Client: How does the starting design sit on its target, a four helix bundle protein from a Phycisphaeraceae bacterium?

Target: MPLDASYKKLPACRTSMRLASAVYALTRHFPDDEKSGLSATLKRSAAALPTRLAESHQAADPDGSARAIDGAQTALRELGAYLDVAQRLRMTSRWRFRAARRQADKLADRLGAMVDRLSEADAERIS

Starting antibody Fv: VH: QVQLVESGGGVVQPGRSLRLSCAASGFTFSDTDMHWVRQAPGKGLEWVALIRSDGSKKYYSDSVKGRFTISRDNSKNTLYLQLKSLRPDDTAVYYCVGTRKLGWSDSFAHWGQGTLVTVSS VL: DIQMTQSPSSLSASIGDRVTITCRASRHVARRLNWYQHKPGRAPKLLIYEASNLHAGVPSRFSGSGSGTDFTFTISSLQPEDFATYYCQQTRSALSAFGGGTKVDIK

Predicted structure:
């Protein structure tokens, strides 16, 4: 099965861009003295997710797809950890984190679906 | 409490058939992908077959493809394995296995006690 | 097909020893690798999922590491109940596969 021709149309890619937007919006409410610290780290981490998904879409074979999906899952775990730190440190009110967490949860579900599809594609190509 | 109980094993001659059953309880069977795994005497674990929770897809190892059929009856919480054209190297303990999604993939979290199939003249 | 090569096939160890088992996949499996313990007359038991996560109720002396193609399973201080055969399993493909097993015997 050939890969999708455009990564921007993938549900996971759209969700990763919404997550990045939500993180950028969230960090505007952080204290000014955190703009170069935790805020910058959060934005960089969230912006990396679309890049990881582009790598998955451009992969020529299932092994490349597996590596790229793993990279995206790792980046999402890291972003989740940074969000947890920011919320525990009360960088802004708890309710302001909800949009970013909602998009992160959706992306986790999308990545899970991609793992499921890879698992079945491997098996069906061989059988 | 999750319970998987295999039955239907026994001693059969080469070329004959057997049907294994696995009675499941303690979890929502109809939401669970199910597997068979076997272990021949003195050998390691060998994955045999998978059936998806709704029965829509079935997968087999090359060693049994064309001879074994996995099936399920969700109304009876029962998994089946039909073994046809049995060979001596199909001699093994056959385990019924239920999965749990742990992290991003399914893990073989629930195992039955096994049922022995012996294929000999 | 994703083949799993497990090493060593057997080893002898004393109570208290650190035991290390390796598993190599023929293709990249990311972190989709599980470890099982199997004792004669019993069903296999899941110990570790996704390369490094302990399943509920598994003692902390068990650990796993690795990603991609090379994986390591460690028992930090071998206990009498740990003498068993250990298997790795790739879960990347629906056509799953186990390693050949490592029998851990008392020295």
């Amino acid at each position: 099965m050939p890969l999708d021709a455009s990564y921007k149309k993938l549900p996971a890619c759209r969700t990763s861009m919404r997550l990045a937007s939500a993180v950028y919006a969230l960090t505007r409410h952080f204290p000014d003295d955190e703009k170069s610290g935790l805020s910058a780290t959060l934005k960089r981490s969230a912006a990396a997710l679309p890049t990881r998904l582009a790598e998955s879409h451009q992969a020529a074979d299932p092994d490349g797809s597996a590596r790229a999906i793993d990279g995206a899952q790792t980046a999402l775990r890291e972003l989740g950890a940074y969000l947890d730190v920011a919320q525990r440190l009360r960088m802004t009110s708890r309710w302001r984190f909800r949009a970013a967490r909602r998009q992160a949860d959706k992306l986790a579900d999308r990545l899970g679906a991609m793992v499921d599809r890879l698992s079945e594609a491997d098996a069906e190509r061989i059988s | 409490q999750v319970q998987l109980v295999e039955s239907g094993g026994g001693v059969v001659q080469p070329g004959r058939s057997l049907r294994l059953s696995c009675a499941a309880s303690g979890f929502t069977f109809s939401d669970t992908d199910m597997h068979w795994v076997r272990q021949a005497p003195g050998k390691g674990l060998e994955w045999v077959a998978l059936i998806r929770s709704d029965g829509s897809k079935k997968y087999y190892s090359d060693s049994v493809k064309g001879r074994f059929t996995i099936s399920r009856d969700n109304s009876k919480n029962t998994l089946y394995l039909q073994l046809k054209s049995l060979r001596p190297d199909d001699t093994a303990v056959y385990y019924c296995v239920g999965t749990r999604k742990l992290g991003w993939s399914d893990s073989f979290a629930h195992w039955g006690q096994g049922t022995l199939v012996t294929v000999s003249s | 097909d994703i083949q799993m090569t497990q090493s060593p096939s057997s080893l002898s160890a004393s109570i208290g020893d650190r035991v290390t088992i390796t598993c190599r996949a023929s293709r990249h499996v990311a972190r989709r690798l599980n470890w099982y313990q199997h004792k004669p007359g019993r069903a296999p038991k899941l110990l570790i999922y996704e390369a490094s996560n302990l399943h509920a109720g598994v003692p902390s002396r068990f650990s796993g590491s690795g990603s991609g193609t090379d994986f390591t399973f460690t028992i930090s201080s071998l206990q009498p109940e740990d003498f068993a055969t250990y298997y790795c399993q790739q879960t990347r493909s629906a056509l799953s596969a186990f390693g050949g097993g490592t029998k851990v015997d008392i020295k």

Consultant: It lies across an acidic helical face. Light CDR-L1 and CDR-L3 reach target D63, D70 and the stretch from V115 to I126. Heavy CDR-H2 meets target E120 and E124, and heavy CDR-H3 lies by Q73, A108 and D116. Numbering is sequential along each chain. All structures and binding effects here come from prediction rather than laboratory measurement. Each trial is compared with the baseline, the best design so far.

Client: Heavy Y59, in CDR-H2, rests against target A123. Does Y59F make a better binder?

Consultant: No, it is predicted to be about the same. Heavy F59 touches target A123 and E120, while heavy W104 gains contact with R77 and heavy K101 loses its salt bridge to D116. The hydroxyl seems dispensable here, and the baseline stays.

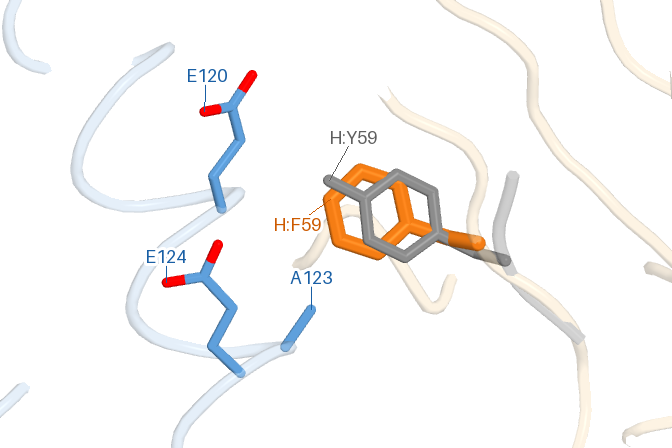
Heavy Y59F near target E120, A123 and E124, with the old side chain gray, the new one orange and target residues blue. These views use one predicted model apiece and draw its polar contacts as dashes; some don't hold up in repeat predictions, and the text doesn't count them.

Client: Light R31, in CDR-L1, forms a salt bridge with target D70 but sits near the like charge of R77. Would R31I be a stronger or weaker candidate?

Consultant: Weaker, the prediction suggests, with no reliable placement on the target. Losing the attraction to D70 may cost more than relieving the repulsion gains.

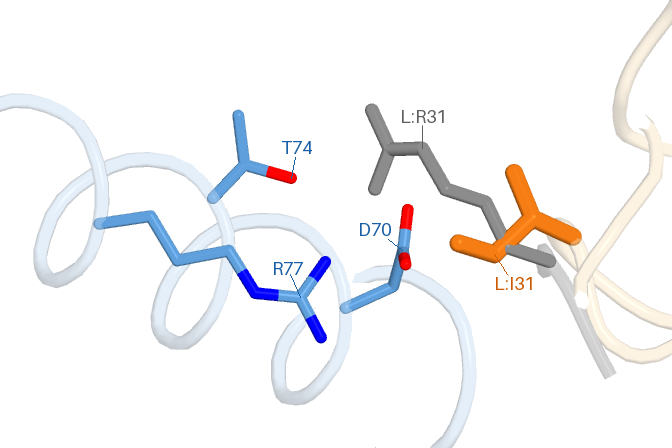
Light R31I near target D70, T74 and R77.

Client: Light S93, in CDR-L3, only grazes target S119, D122 and A123. Is S93R predicted to bind less well than the baseline?

Consultant: Yes, much weaker binding is predicted, and its position is uncertain. Serine's slight contacts don't explain that, though a larger residue might disturb the loop.

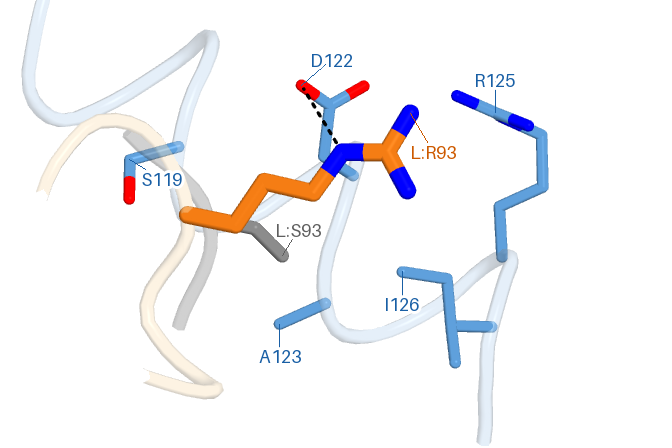
Light S93R near target S119, D122, A123, R125 and I126.

Client: Heavy W104, in CDR-H3, lies against target Q73, A108, L111 and G112. Light L95, in CDR-L3, covers A123 and I126. Would you keep or drop heavy W104L with light L95V?

Consultant: Drop it; predicted binding suffers, and no dependable arrangement emerges. Both side chains shrink and may cover less surface, but neither can be blamed individually.

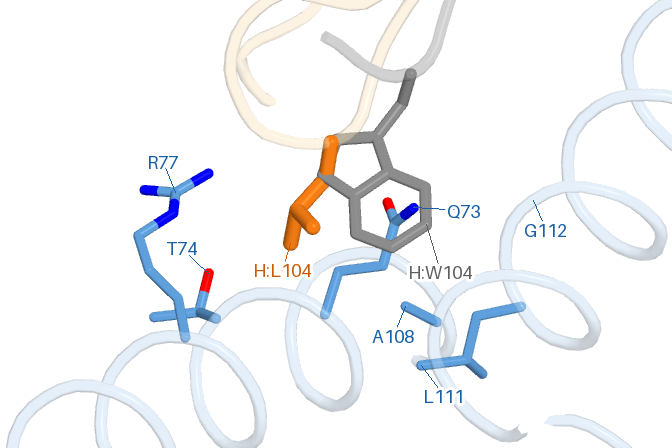
Heavy W104L near target Q73, R77, A108, L111 and G112.

Client: How does light L95D, replacing that same leucine on target A123 and I126, stack up against the baseline?

Consultant: Far behind it in the prediction, without a trustworthy fit. Aspartate probably suits this spot poorly, bringing negative charge to a nonpolar patch on an already acidic helix.

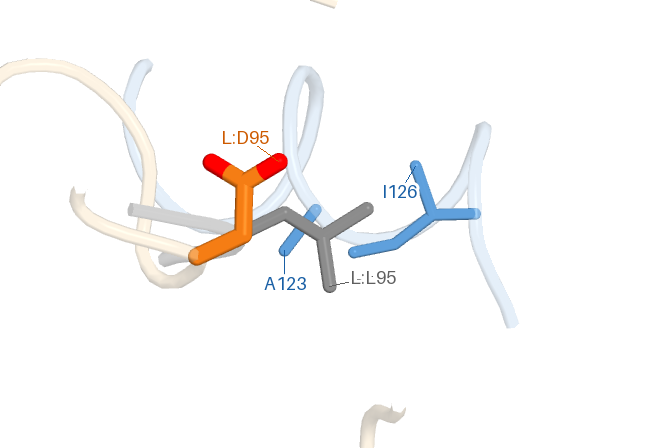
Light L95D near target A123 and I126.

Client: Heavy R52, in CDR-H2, pairs with target E120. Light R27, in CDR-L1, pairs with D63 and D122, close to R125. What is the expected outcome of heavy R52G with light R27E?

Consultant: Binding is expected to be greatly impaired, and the docking is unresolved. Glycine removes a positive charge and glutamate faces acidic residues. Either could hurt, and this trial cannot separate them.

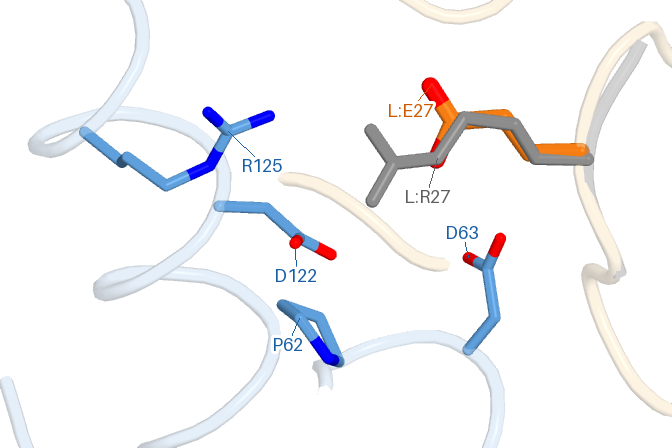
Light R27E, laid onto the earlier design's pose, near target P62, D63, D122 and R125.

Client: Light A94, in CDR-L3, hydrogen-bonds through its backbone to target S119. Does A94T improve the binder?

Consultant: No, it is predicted to be worse, with no clear binding position. Backbone bonds need a close approach, which branched threonine may obstruct.

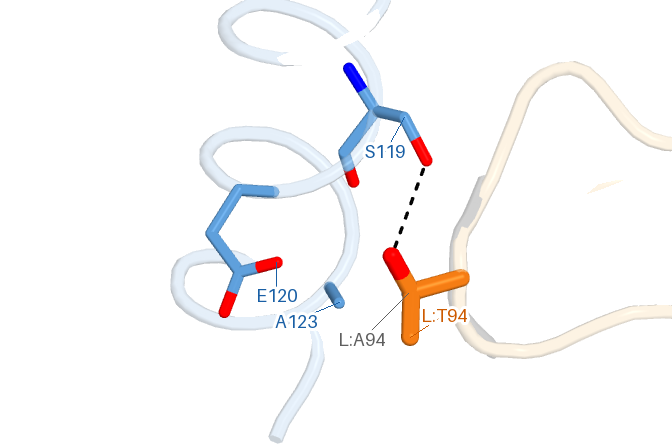
Light A94T near target S119, E120 and A123.

Client: Back at light S93, which brushes target S119, D122 and A123, would S93N be stronger or weaker?

Consultant: Much weaker, it seems from the prediction, and it cannot be placed reliably. Neutral asparagine fares as arginine does, suggesting that size or loop shape matters more than charge.

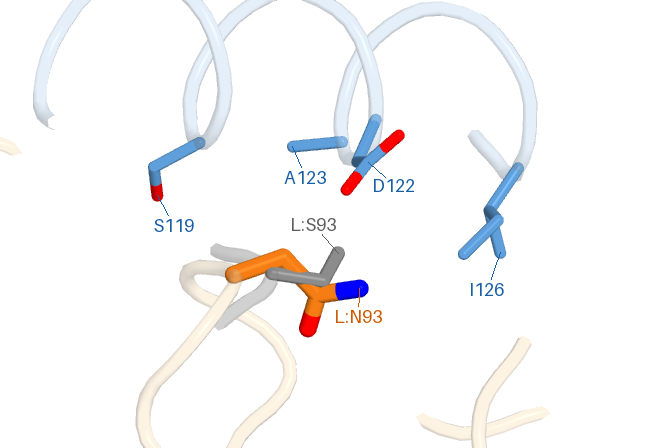
Light S93N near target S119, D122, A123 and I126.

Client: Is weaker binding expected from light R31F, which puts a ring in place of target D70's salt-bridge partner?

Consultant: Yes, weaker binding is expected, with an uncertain fit. Phenylalanine could in principle stack against target R77, but like isoleucine it offers D70 no charge.

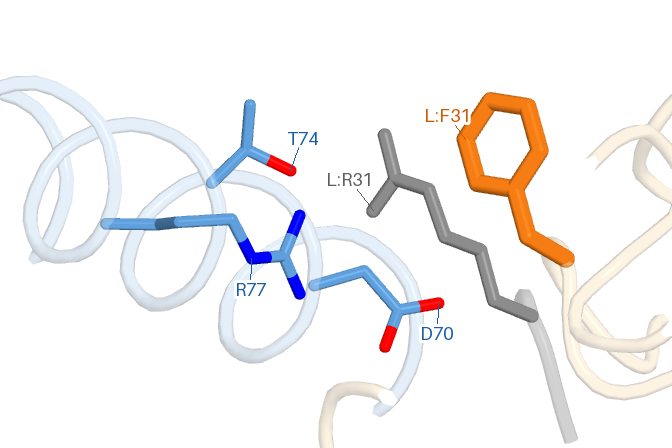
Light R31F near target D70, T74 and R77.

Client: Light R27 pairs with target D63 and D122, and light R31 with D70. Keep or drop R27K with R31D?

Consultant: Drop it; predicted binding suffers badly, and no convincing complex forms. Lysine retains the charge with less reach, while aspartate may repel D70 despite having R77 nearby. Their separate effects are unknown.

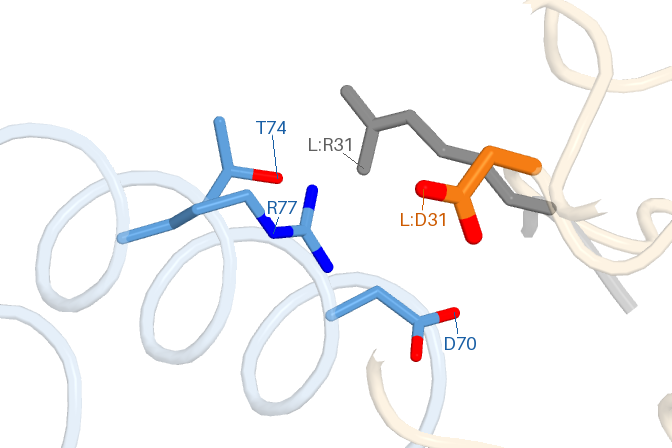
Light R31D near target D70, T74 and R77.

Client: Heavy R52 both leans on target E120 and forms a salt bridge with it. How does R52W stack up?

Consultant: Far behind the baseline, as modelled, with its placement in doubt. Tryptophan is bulky and uncharged. Together with the trial containing R52G, this suggests that E120 favors a positive partner.

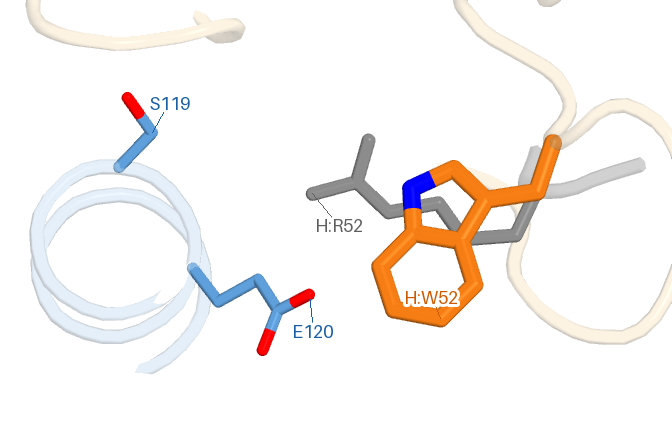
Heavy R52W near target S119 and E120.

Client: What outcome is expected from heavy Y59I, replacing the ring that rests on target A123?

Consultant: Predicted binding is impaired, and the model settles on no firm arrangement. Since phenylalanine is tolerated, a flat ring probably fits here better than a shorter, branched side chain.

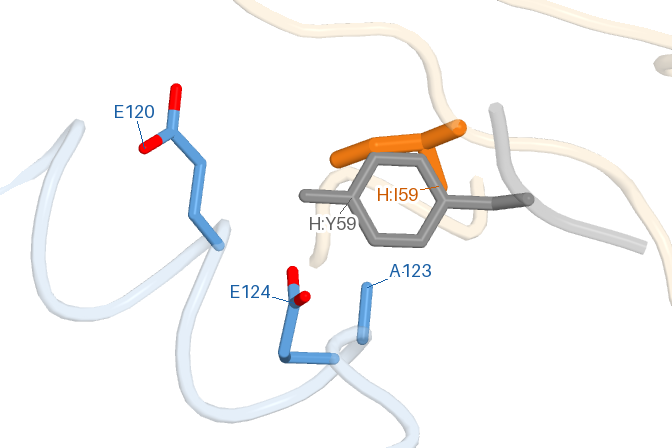
Heavy Y59I near target E120, A123 and E124.

Client: Heavy K57, in CDR-H2, pairs with target E120 and E124. Light R92, in CDR-L3, pairs with D63 and D122, touches P62 and A66, and bonds through its backbone to S119. Does heavy K57H with light R92F make a better binder?

Consultant: No, a far worse one by prediction, lacking a credible position. Phenylalanine is neutral and histidine mostly so, which plausibly costs salt bridges on both chains. How the loss divides is unclear.

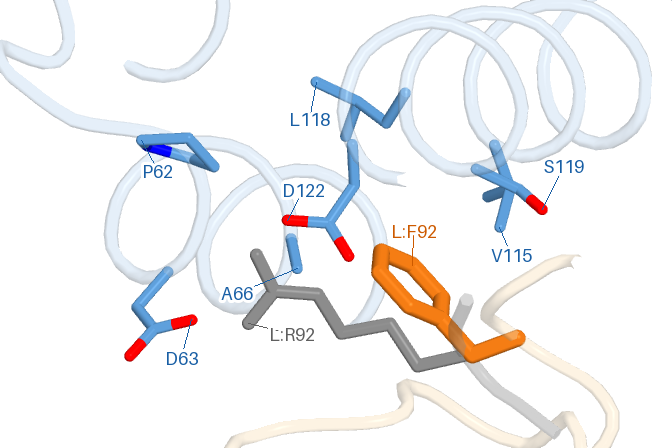
Light R92F near target P62, D63, A66, S119 and D122.

Client: Would light R31Y, exchanging the arginine at target D70 for a ring with a hydroxyl, be stronger or weaker?

Consultant: Weaker, the model suggests, again without a reliable fit. A hydroxyl apparently cannot substitute for the positive charge, which every replacement tried here removes.

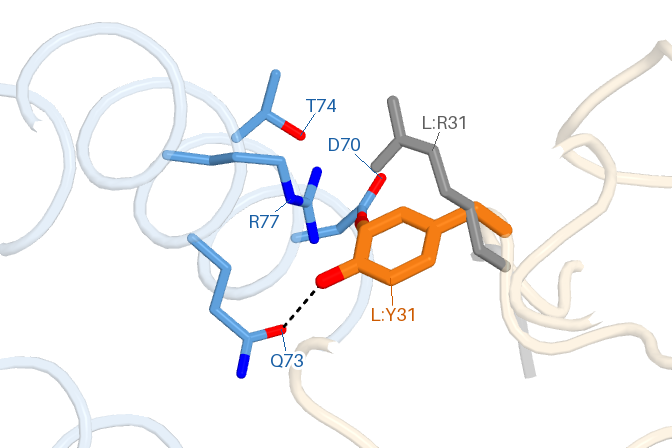
Light R31Y near target D70, Q73, T74 and R77.

Client: Light A30, in CDR-L1, touches target D70. Is A30V predicted to bind less well?

Consultant: No, better binding is predicted, and this becomes the baseline. Light V30 touches target A66 as well as D70, probably filling spare room. Light R32 trades its hydrogen bond to Q73 for one to the G112 backbone and gains a salt bridge with D116, which heavy K101 loses. Heavy W104 gains contact with R77, and light R92 loses P62.

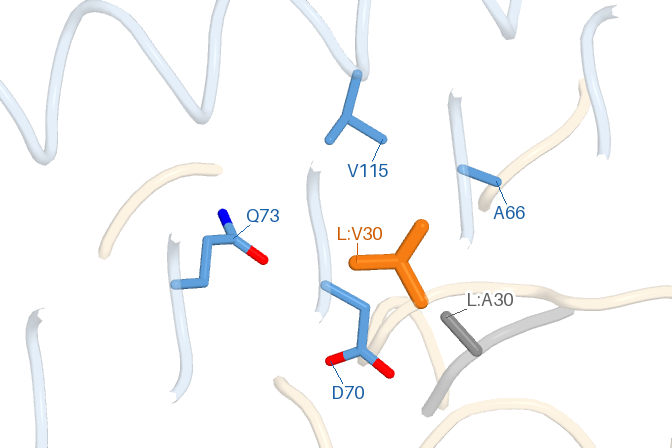
Light A30V near target A66, D70, Q73 and V115.

Client: Heavy W104 now lies against target Q73, L76, R77 and A108. Light S52, in CDR-L2, has no consistent target contact. Keep or drop heavy W104Q with light S52D?

Consultant: Keep it; predicted binding improves greatly, so the new baseline carries both alongside light A30V. Light D52 forms a salt bridge with target R77, while heavy Q104 retains only A108. Pairing that arginine may help, and removing the bulky ring may ease the fit, but neither change is tested alone.

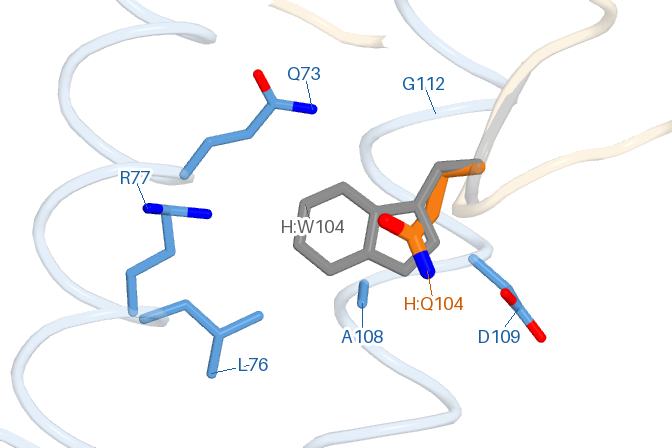
Heavy W104Q near target Q73, L76, R77, A108, D109 and G112.

Client: Light R32, in CDR-L1, bonds to the target's G112 backbone, touches V115 and pairs with D116. Light S93 skims S119. How does R32L with S93K stack up?

Consultant: Behind the baseline in the prediction, so neither change carries forward. Light L32 keeps only target V115, and light K93 touches D122. Heavy K101 regains D116 and heavy Q104 shifts from A108 to G112, but heavy R52 loses its salt bridge to E120 and heavy Y59 a hydrogen bond to E124. Lost polar contacts or a larger residue at light 93 could each contribute.

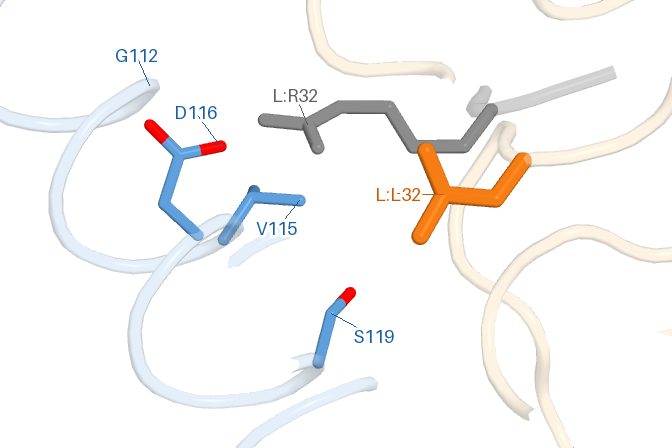
Light R32L near target G112, V115, D116 and S119.

Client: Which design is best overall?

Consultant: The one with light A30V, light S52D and heavy W104Q. It is predicted to bind far better than the start, though its modelled interface is only moderately certain.

Final design: VH: QVQLVESGGGVVQPGRSLRLSCAASGFTFSDTDMHWVRQAPGKGLEWVALIRSDGSKKYYSDSVKGRFTISRDNSKNTLYLQLKSLRPDDTAVYYCVGTRKLGQSDSFAHWGQGTLVTVSS VL: DIQMTQSPSSLSASIGDRVTITCRASRHVVRRLNWYQHKPGRAPKLLIYEADNLHAGVPSRFSGSGSGTDFTFTISSLQPEDFATYYCQQTRSALSAFGGGTKVDIK

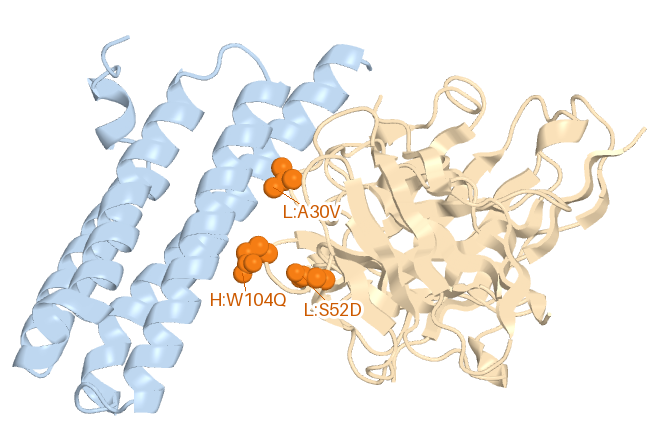
The whole final complex, with the target pale blue, the binder pale orange and side chains that differ from the start as orange spheres.

Client: What does this target want from a binder?

Consultant: The predictions favor positive side chains facing its acidic residues: heavy R52 and K57 at target E120 and E124, light R27 and R92 at D63 and D122, and light R32 at D116. Of these, only heavy R52 is tested alone. Arginine is also preferred at light 31 in the starting design, although in the final one it lies against target R77 without its D70 salt bridge. That R77 takes an acidic partner at light 52, favored together with glutamine at heavy 104.

For packing, they favor valine at light 30, against target A66, D70 and V115, leucine at light 95, over A123 and I126, and an aromatic ring at heavy 59. Light 93 and 94 do best staying small, apparently letting the backbone approach target S119. Avoid enlarging those positions, placing an acid at light 95, or removing the positive charges that face the target's acids.